# Redesigning a nanobody against FlgB, one step at a time

The target is the flagellar basal body rod protein FlgB from Deltaproteobacteria, and the binder is a nanobody, with each chain numbered sequentially from its first residue.

Target sequence: MKTDFTVSVLAKAMNLRLQKHSAIASNLANADTPGFRPRSVSFEESLQQAVERRDTRQLGGLQARIEITDDGVPRLDGNSVSVDKQMAEMTENSTVYSATAEFLRRKLGMIKRVIE

Starting nanobody: QVQLVESGGGSVQAGGSLRLSCAASGTTFLIFLFGWFRQAPGKEREGVAALGRYTGRTYYADSVKGRFTVSLDNAKNTVYLQMNSLKPEDTALYYCAAGLGFSYRYLAPEKYKYWGQGTQVTVSA

Computed backbone of the complex, before any changes:
Amino acid sequence: MKTDFTVSVLAKAMNLRLQKHSAIASNLANADTPGFRPRSVSFEESLQQAVERRDTRQLGGLQARIEITDDGVPRLDGNSVSVDKQMAEMTENSTVYSATAEFLRRKLGMIKRVIE
Amino acid sequence: QVQLVESGGGSVQAGGSLRLSCAASGTTFLIFLFGWFRQAPGKEREGVAALGRYTGRTYYADSVKGRFTVSLDNAKNTVYLQMNSLKPEDTALYYCAAGLGFSYRYLAPEKYKYWGQGTQVTVSA
């Protein structure tokens, strides 16, 4: 059975959000590590583009872009992690992950009814 | 494509209220952030209010805190800006905007990919 395009989009989005969660957790774990600069994970524009083009191959091959970015002015030890910023992003990413998962569960239920 | 259509602008006397609406259509399930911006003649566009679609968190410019309220009706895919206690300084073209990612800087216009055409709000003394 071929996977529905919307299901593929939602599954990819959840995977990318798990990657983003891991990066945020790593940034927080290194909030006191001298010289540490936080990683930023981005994918939302690329994901939207693949969806707008309905490009199954672009969607399947889509990977998050990971960049080292400062949260602000580095401290004396060179660490530029902002705990408040990373916590806010973790909360938002987790909430969106949960909403996406619920939408995916509902979509899979609709597909099961059509096939039966 | 995402399309944003504002409505509800108009003229009102100082102390009055208006409610702006922004209807979002298209592939909106990947929209994470909604924002309201304004631009007065001769001034830069400034962020007024923003709402995290899934978090429900709201953000306001200091100049409008306590007077403006942003909200979302998910069933209608419509974002509202309730503007109370309006002042002549609030006169501007108001824009609705939508963002694909979230950012610590919710009132920064560069975080928004999609924009409406704007609706005029005029507040007379």

Every structure and every effect on binding described here was computed by a prediction model, so treat them as reasoned guesses and not as laboratory results.

## Step 1: L30->V

The first substitution replaced L30, in the nanobody's first binding loop (CDR1), with valine. The modelled interaction got weaker, and the starting design stayed the working design. L30 had rested against the target's L47, Q48 and V51, a mostly greasy patch on a helix. With V30, the model no longer settled on a placement it trusted, so there were no new contacts to compare. Valine is just as water-averse as leucine but shorter, and the lost reach may have mattered.

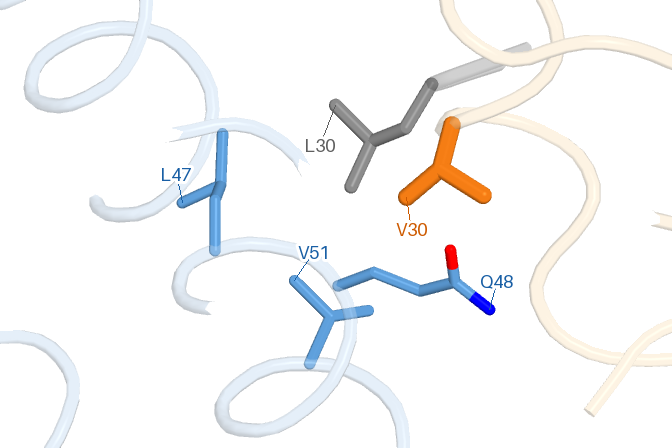
Close-up of L30->V, with the old side chain in gray, the new one in orange and the target's L47, Q48 and V51 in blue. These views use one predicted model apiece and draw its polar contacts as dashes; the description keeps to bonds found in a majority of the models.

## Step 2: L30->T

The same CDR1 position was then changed to threonine. This was a poorer predicted binder than the working design, which was kept. The leucine's contacts with the target's L47, Q48 and V51 were again the ones at stake, and again the model gave no placement of the new residue that could be relied on. Threonine is close to valine in size but carries a hydroxyl group, so it is both smaller and more polar than leucine. Either property could plausibly cost something beside L47 and V51.

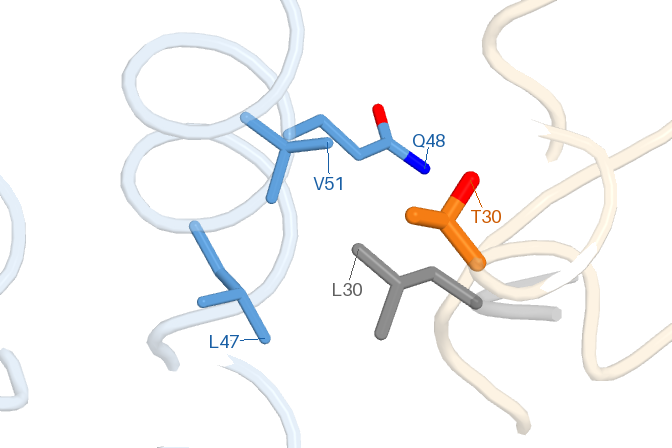
Close-up of L30->T with the target's L47, Q48 and V51.

## Step 3: L30->Y/Y104->G

Two substitutions came together here: tyrosine for L30 in CDR1, and glycine for Y104 in the long third loop (CDR3). The pair scored below the working design, which did not change. L30 had been in contact with the target's L47, Q48 and V51, while Y104 had lain against K85 and A88 on another helical stretch. Neither new residue was placed with confidence. Tyrosine is much bulkier than leucine, and glycine has no side chain to offer, so either change could have hurt. The pair alone cannot say which did.

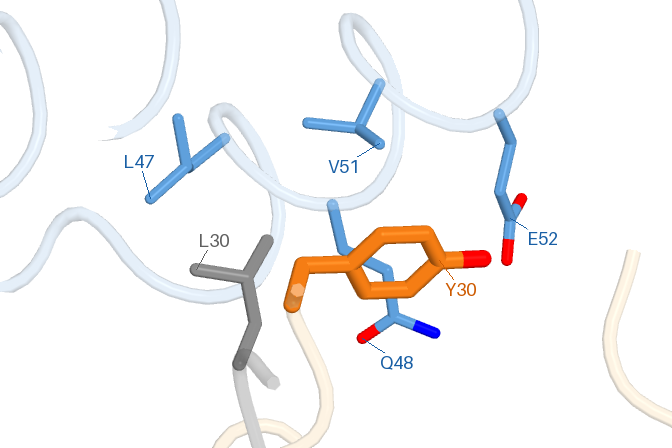
Close-up of L30->Y with the target's L47, Q48, V51 and E52.

## Step 4: F32->I

Next, F32, also in CDR1, became isoleucine. The substitution was computed to be highly favorable, a large gain, and it was carried forward into the working design. F32 had touched the target's V96, and I32 touched the same residue. Elsewhere, the binder's Y104 picked up a contact with the target's D84, while L30 let go of V51 but kept L47 and Q48. A compact, branched aliphatic side chain may suit V96 better than a flat aromatic ring. Even so, such small shifts in contacts do not account for the size of the gain.

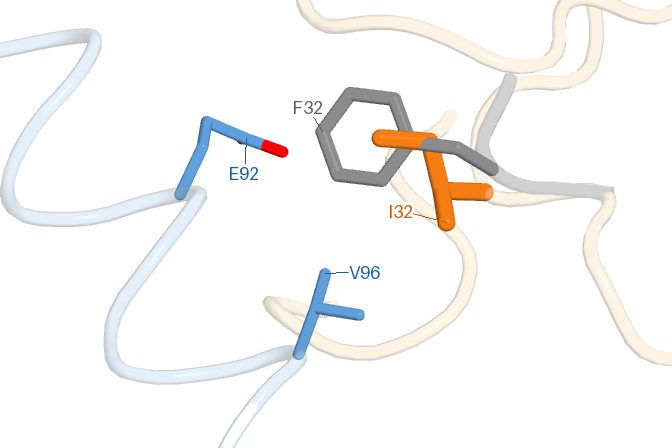
Close-up of F32->I with the target's E92 and V96.

## Step 5: L30->D/Y114->R

This step paired aspartate at position 30 with arginine at Y114, near the end of CDR3. Together they were predicted to impair binding severely, and the working design stayed as it was. Before the change, L30 packed against the target's L47 and Q48, and Y114 made a hydrogen bond to E52. Afterwards, neither new residue had a dependable position. Putting a charged aspartate where leucine had met L47 is a likely source of trouble. Arginine's positive charge should in principle have suited E52, so charge alone does not explain the result, and the two effects cannot be separated.

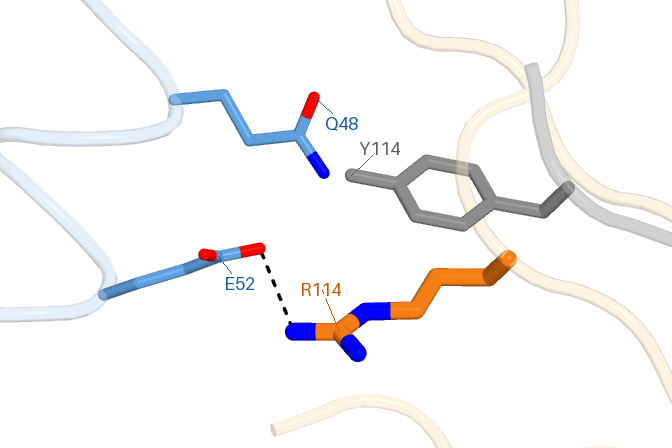
Close-up of Y114->R with the target's Q48 and E52.

## Step 6: L30->A/Y114->D

The same two positions changed again, this time to alanine at 30 and aspartate at 114. The modelled interaction became far weaker, so nothing was carried forward. The contacts at risk were the same: L30 with the target's L47 and Q48, and Y114's hydrogen bond to E52. The model again offered no trustworthy placement for either replacement. Alanine is greasy but small, leaving little to cover L47, and aspartate would bring a negative charge toward the negatively charged E52. Both are reasonable suspects, and the test did not isolate either one.

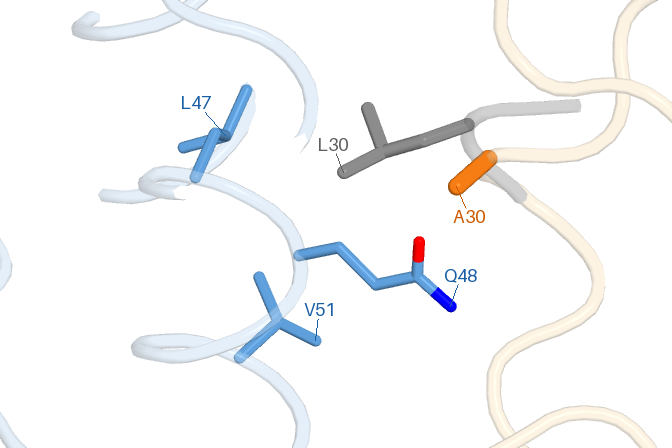
Close-up of L30->A with the target's L47, Q48 and V51.

## Step 7: L30->S/F102->Y

Serine at position 30 was combined with tyrosine in place of F102, in the middle of CDR3. The double change was a poorer predicted binder, and the working design was kept. This time the contacts could be read. S30 formed a hydrogen bond to the target's Q48 and still touched it, but lost L47. Y102 kept F102's contacts with E89 and E92 and added A88. Since position 102 lost nothing visible, the missing greasy contact with L47 is the likelier cause, though the pairing leaves that open.

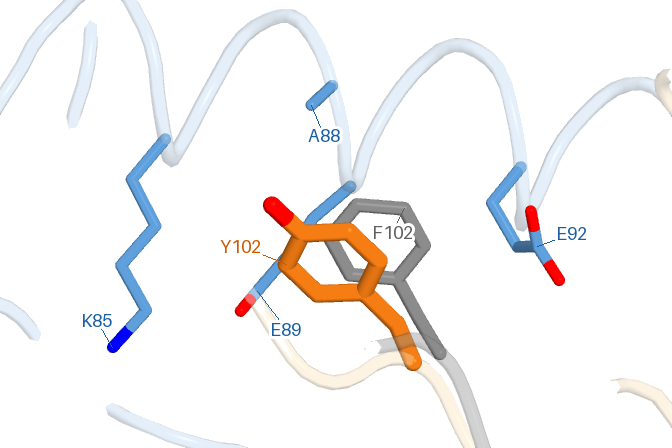
Close-up of F102->Y with the target's K85, A88, E89 and E92.

## Step 8: T27->Q

T27, at the start of CDR1, was replaced with glutamine. The substitution was computed to be unfavorable, and T27 remained. The threonine had made a hydrogen bond to the target's Q48 through its backbone, and its side chain had rested on V51. Q27 lost that bond and only grazed V51 and E52. The binder's T55 and Y59 each gained a hydrogen bond to E92, but L100 lost E45, and Y104 lost D84 and A88. The longer side chain may have disturbed the local fit, with the new bonds failing to make up for it.

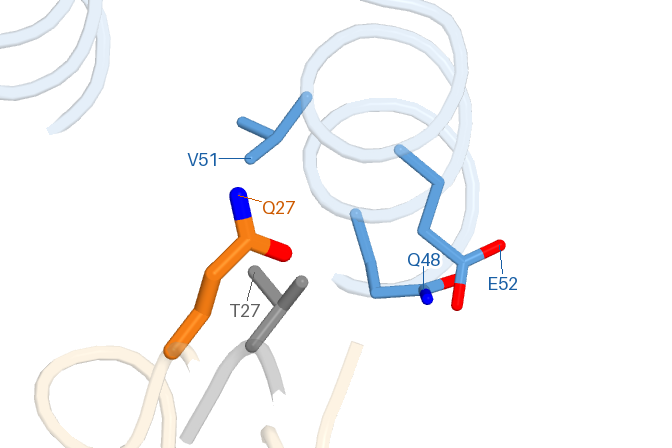
Close-up of T27->Q with the target's Q48, V51 and E52.

## Step 9: G101->R

G101, in CDR3 between L100 and F102, became arginine. The new version scored above the working design and took its place. The glycine had come only marginally close to the target's E44, whereas R101 lay firmly against it. I32 also gained a contact with E92, while Y104 lost D84 and Y106 lost its hydrogen bond to E92. A positive side chain beside the negatively charged E44 is a natural match, and that attraction probably helped, although the model showed contact there and not a defined salt bridge.

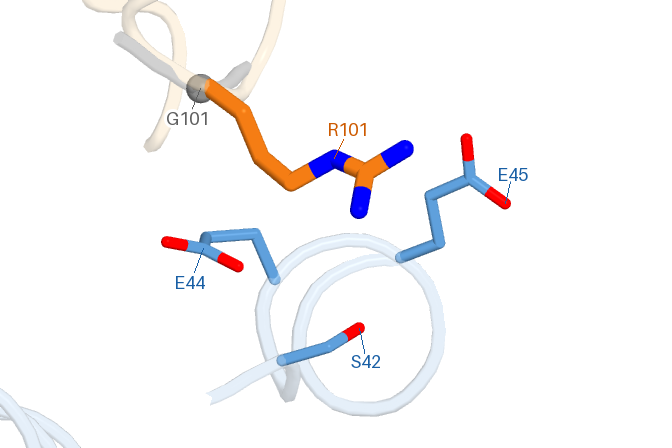
Close-up of G101->R with the target's S42, E44 and E45.

## Step 10: G52->S/S103->N

Two small polar side chains were introduced together: serine at G52 in the second loop (CDR2) and asparagine at S103 in CDR3. The pair was predicted to improve binding, and both substitutions were carried forward. G52 had made no lasting contact with the target, but S52 formed a hydrogen bond to E92. Position 103 had no lasting contact before or after. Y104 regained D84, while F29 lost L10 and Y114 lost a hydrogen bond to Q48. The new bond from S52 is the most visible candidate for the gain, but N103 was never tested separately.

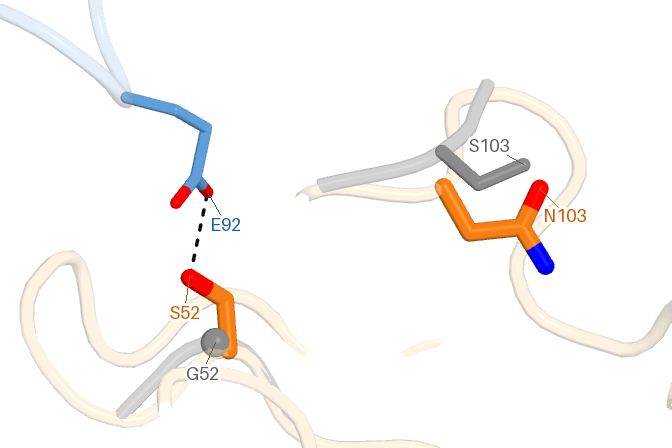
Close-up of G52->S/S103->N with the target's E92.

## Step 11: R105->D

In CDR3, R105 was exchanged for aspartate, a complete reversal of charge. The prediction barely moved, and the working design kept its arginine. Neither R105 nor D105 made any lasting contact with the target. That fits the flat result: a side chain that does not meet the partner has little direct influence on it, even when its charge flips.

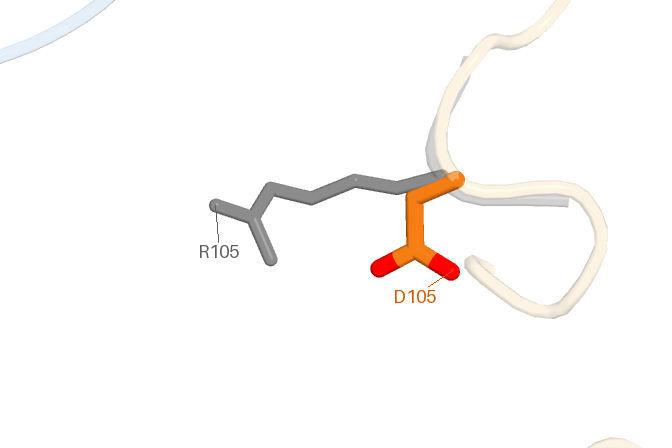
Close-up of R105->D, with no target residue near enough to be drawn.

## Step 12: S52->G/Y54->F

Here position 52 in CDR2 went back to glycine, and its neighbor Y54 became phenylalanine. The combination was predicted to impair binding, so S52 and Y54 both stayed. Removing the serine removed its hydrogen bond to the target's E92. F54, by contrast, gained contacts: Y54 had touched only A99, and the phenylalanine reached V96, A99 and the target's F103. More greasy contact did not rescue the design, which suggests that the lost hydrogen bond mattered, though the two changes were not tested apart.

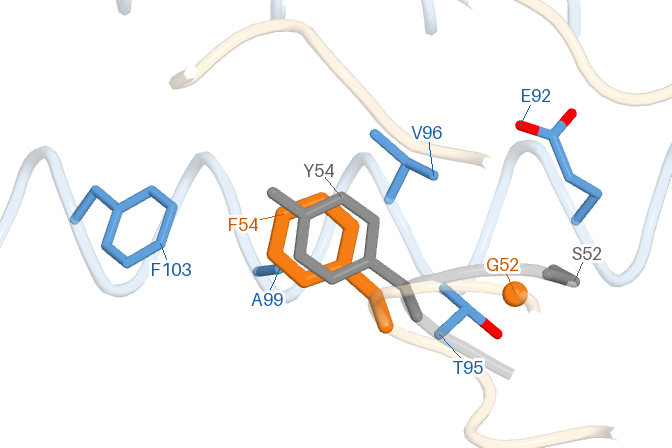
Close-up of S52->G/Y54->F with the target's E92, T95, V96, A99 and F103.

## Step 13: Y104->G/K111->P

Glycine replaced Y104 once more, now alongside proline for K111, also in CDR3. The pair scored level with the working design and was not adopted. Y104 had covered the target's D84, K85 and A88, and G104 merely brushed K85 and E89. K111 had no lasting contact, and neither did P111. Meanwhile, the binder's Y106 gained both a hydrogen bond to E92 and packing against it. That new contact may have offset the loss of the tyrosine.

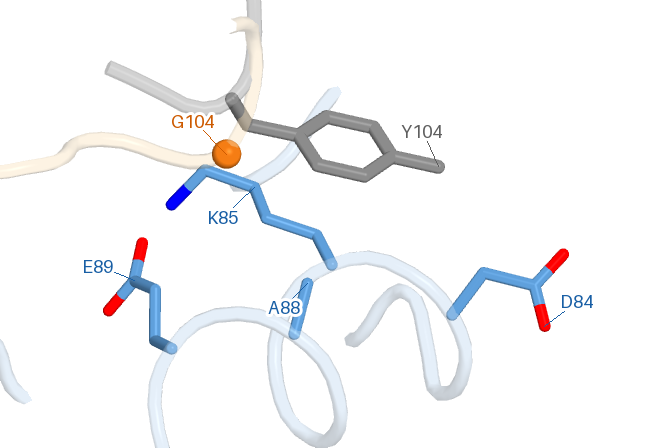
Close-up of Y104->G with the target's D84, K85, A88 and E89.

## Step 14: T55->G/Y104->G

Two glycines were tried together, one at T55 in CDR2 and one at Y104 in CDR3. The modelled interaction was essentially unchanged, and the working design stood. T55 had made a hydrogen bond to the target's E92 and packed against E92 and T95, while G55 kept only a slight touch on T95. G104 again fell away from D84 and A88. In exchange, the binder's R57 formed a salt bridge with E92 and a hydrogen bond to T95, and R101 made a hydrogen bond to S40. Arginine's charge suits E92, so these new contacts could have balanced the losses.

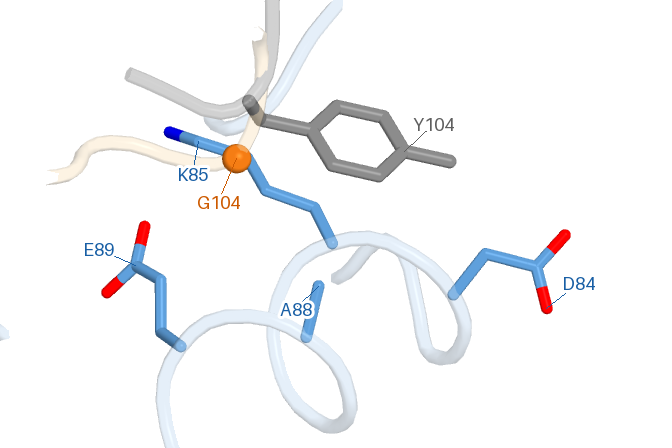
Close-up of Y104->G, made together with T55->G, showing the target's D84, K85, A88 and E89.

## Step 15: T27->E/Y54->R

This step put glutamate at T27 in CDR1 and arginine at Y54 in CDR2. It was a far poorer predicted binder, and neither substitution was kept. T27 had held its backbone hydrogen bond to the target's Q48 and rested on V51 and E52, and Y54 had covered A99. The model could not place either new side chain with confidence. Glutamate near E52 would set two negative charges against each other, and arginine trades an aromatic ring for a charge beside small, greasy A99. How the damage divides between them is unknown.

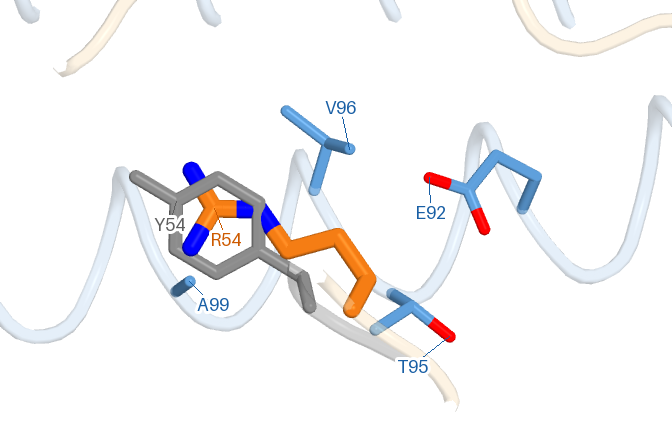
Close-up of Y54->R with the target's E92, T95, V96 and A99.

## Step 16: L30->T/Y104->M

Threonine returned at position 30, this time with methionine at Y104. The pair scored below the working design, which was left alone. T30 made a hydrogen bond to the target's Q48 but no longer covered L47. M104 kept K85 and A88 and lost D84, while Y114 gained a hydrogen bond to Q48. Polar contact with Q48 apparently did not replace leucine's greasy surface, although the methionine may have contributed.

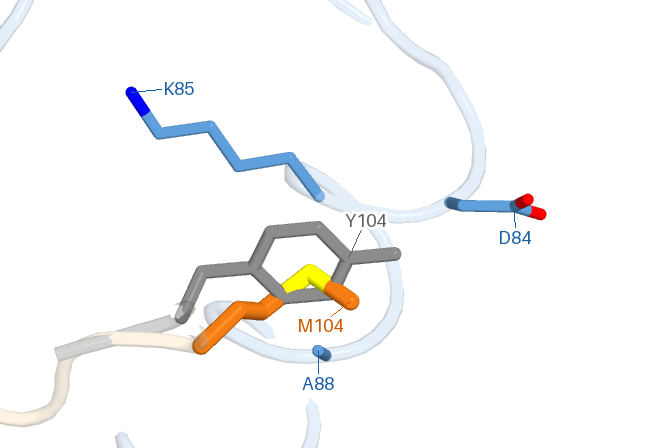
Close-up of Y104->M with the target's D84, K85 and A88.

## Step 17: Y54->W

Finally, Y54 in CDR2 became tryptophan, with no other change. The result was about even with the working design, so the tyrosine remained. Y54 had touched A99 alone, whereas W54 spread over the target's V96, A99 and F103, and F29 gained L10. A larger aromatic ring naturally covers more surface, but the contacts do not show why that brought no predicted benefit.

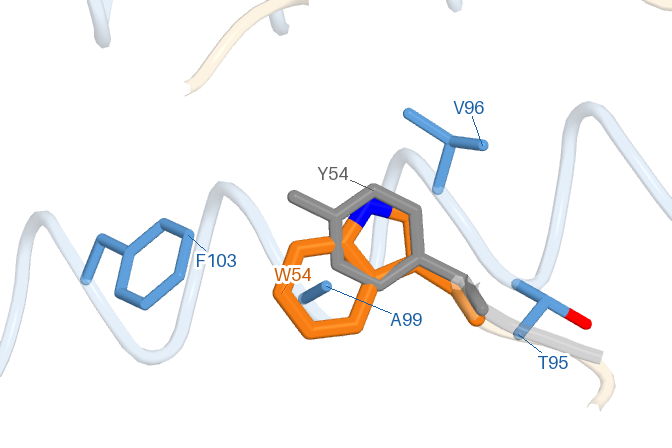
Close-up of Y54->W with the target's T95, V96, A99 and F103.

## The final design

The best design was the one reached at step 10, which carries F32->I, G101->R, G52->S and S103->N. It is predicted to bind far better than the starting nanobody, and the model is confident in its interface.

Final nanobody: QVQLVESGGGSVQAGGSLRLSCAASGTTFLIILFGWFRQAPGKEREGVAALSRYTGRTYYADSVKGRFTVSLDNAKNTVYLQMNSLKPEDTALYYCAAGLRFNYRYLAPEKYKYWGQGTQVTVSA

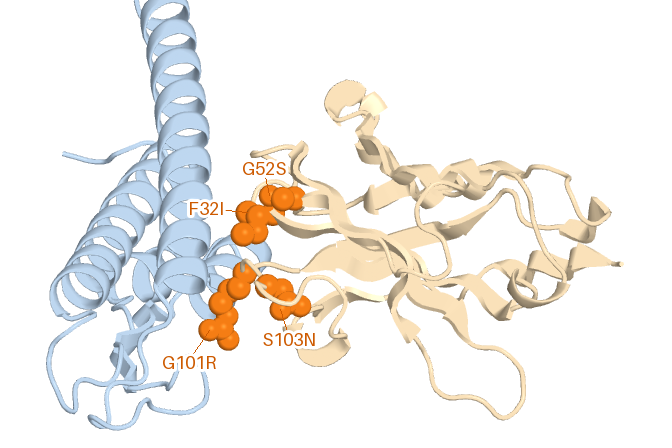
The whole final complex, with the target in pale blue, the binder in pale orange and the side chains that differ from the start shown as orange spheres.

## What FlgB wants from a binder

The predictions favor a greasy side chain of leucine's size at position 30, facing the target's L47 and Q48. Valine and threonine each scored worse alone, and every other replacement scored worse in company, including serine and threonine versions that bonded to Q48. Position 27 favors threonine: glutamine alone was unfavorable, and glutamate was part of a much worse pair. At position 32, next to V96, isoleucine was strongly preferred to phenylalanine, the only alternative tried.

The target's side of this interface is rich in acids, notably E44, E52, D84, E89 and E92. Arginine at 101, beside E44, suits that character. Serine at 52, bonded to E92, is also favored, with some doubt because it arrived with N103 and was removed together with a change at Y54. New acidic side chains facing this surface are best avoided, though those tried at 27, 30 and 114 always came with a second change.

Other positions look more forgiving. At 54, tyrosine and tryptophan were predicted to be equivalent, while arginine appeared only in a much worse pair. Y104 became glycine twice, each time with another change, at no predicted cost, so its broad contacts may be less valuable than they look. R105, which does not meet the target, tolerated a reversed charge. Y114's bond to E52 seems worth keeping, but it was altered only alongside L30, so its own importance remains open.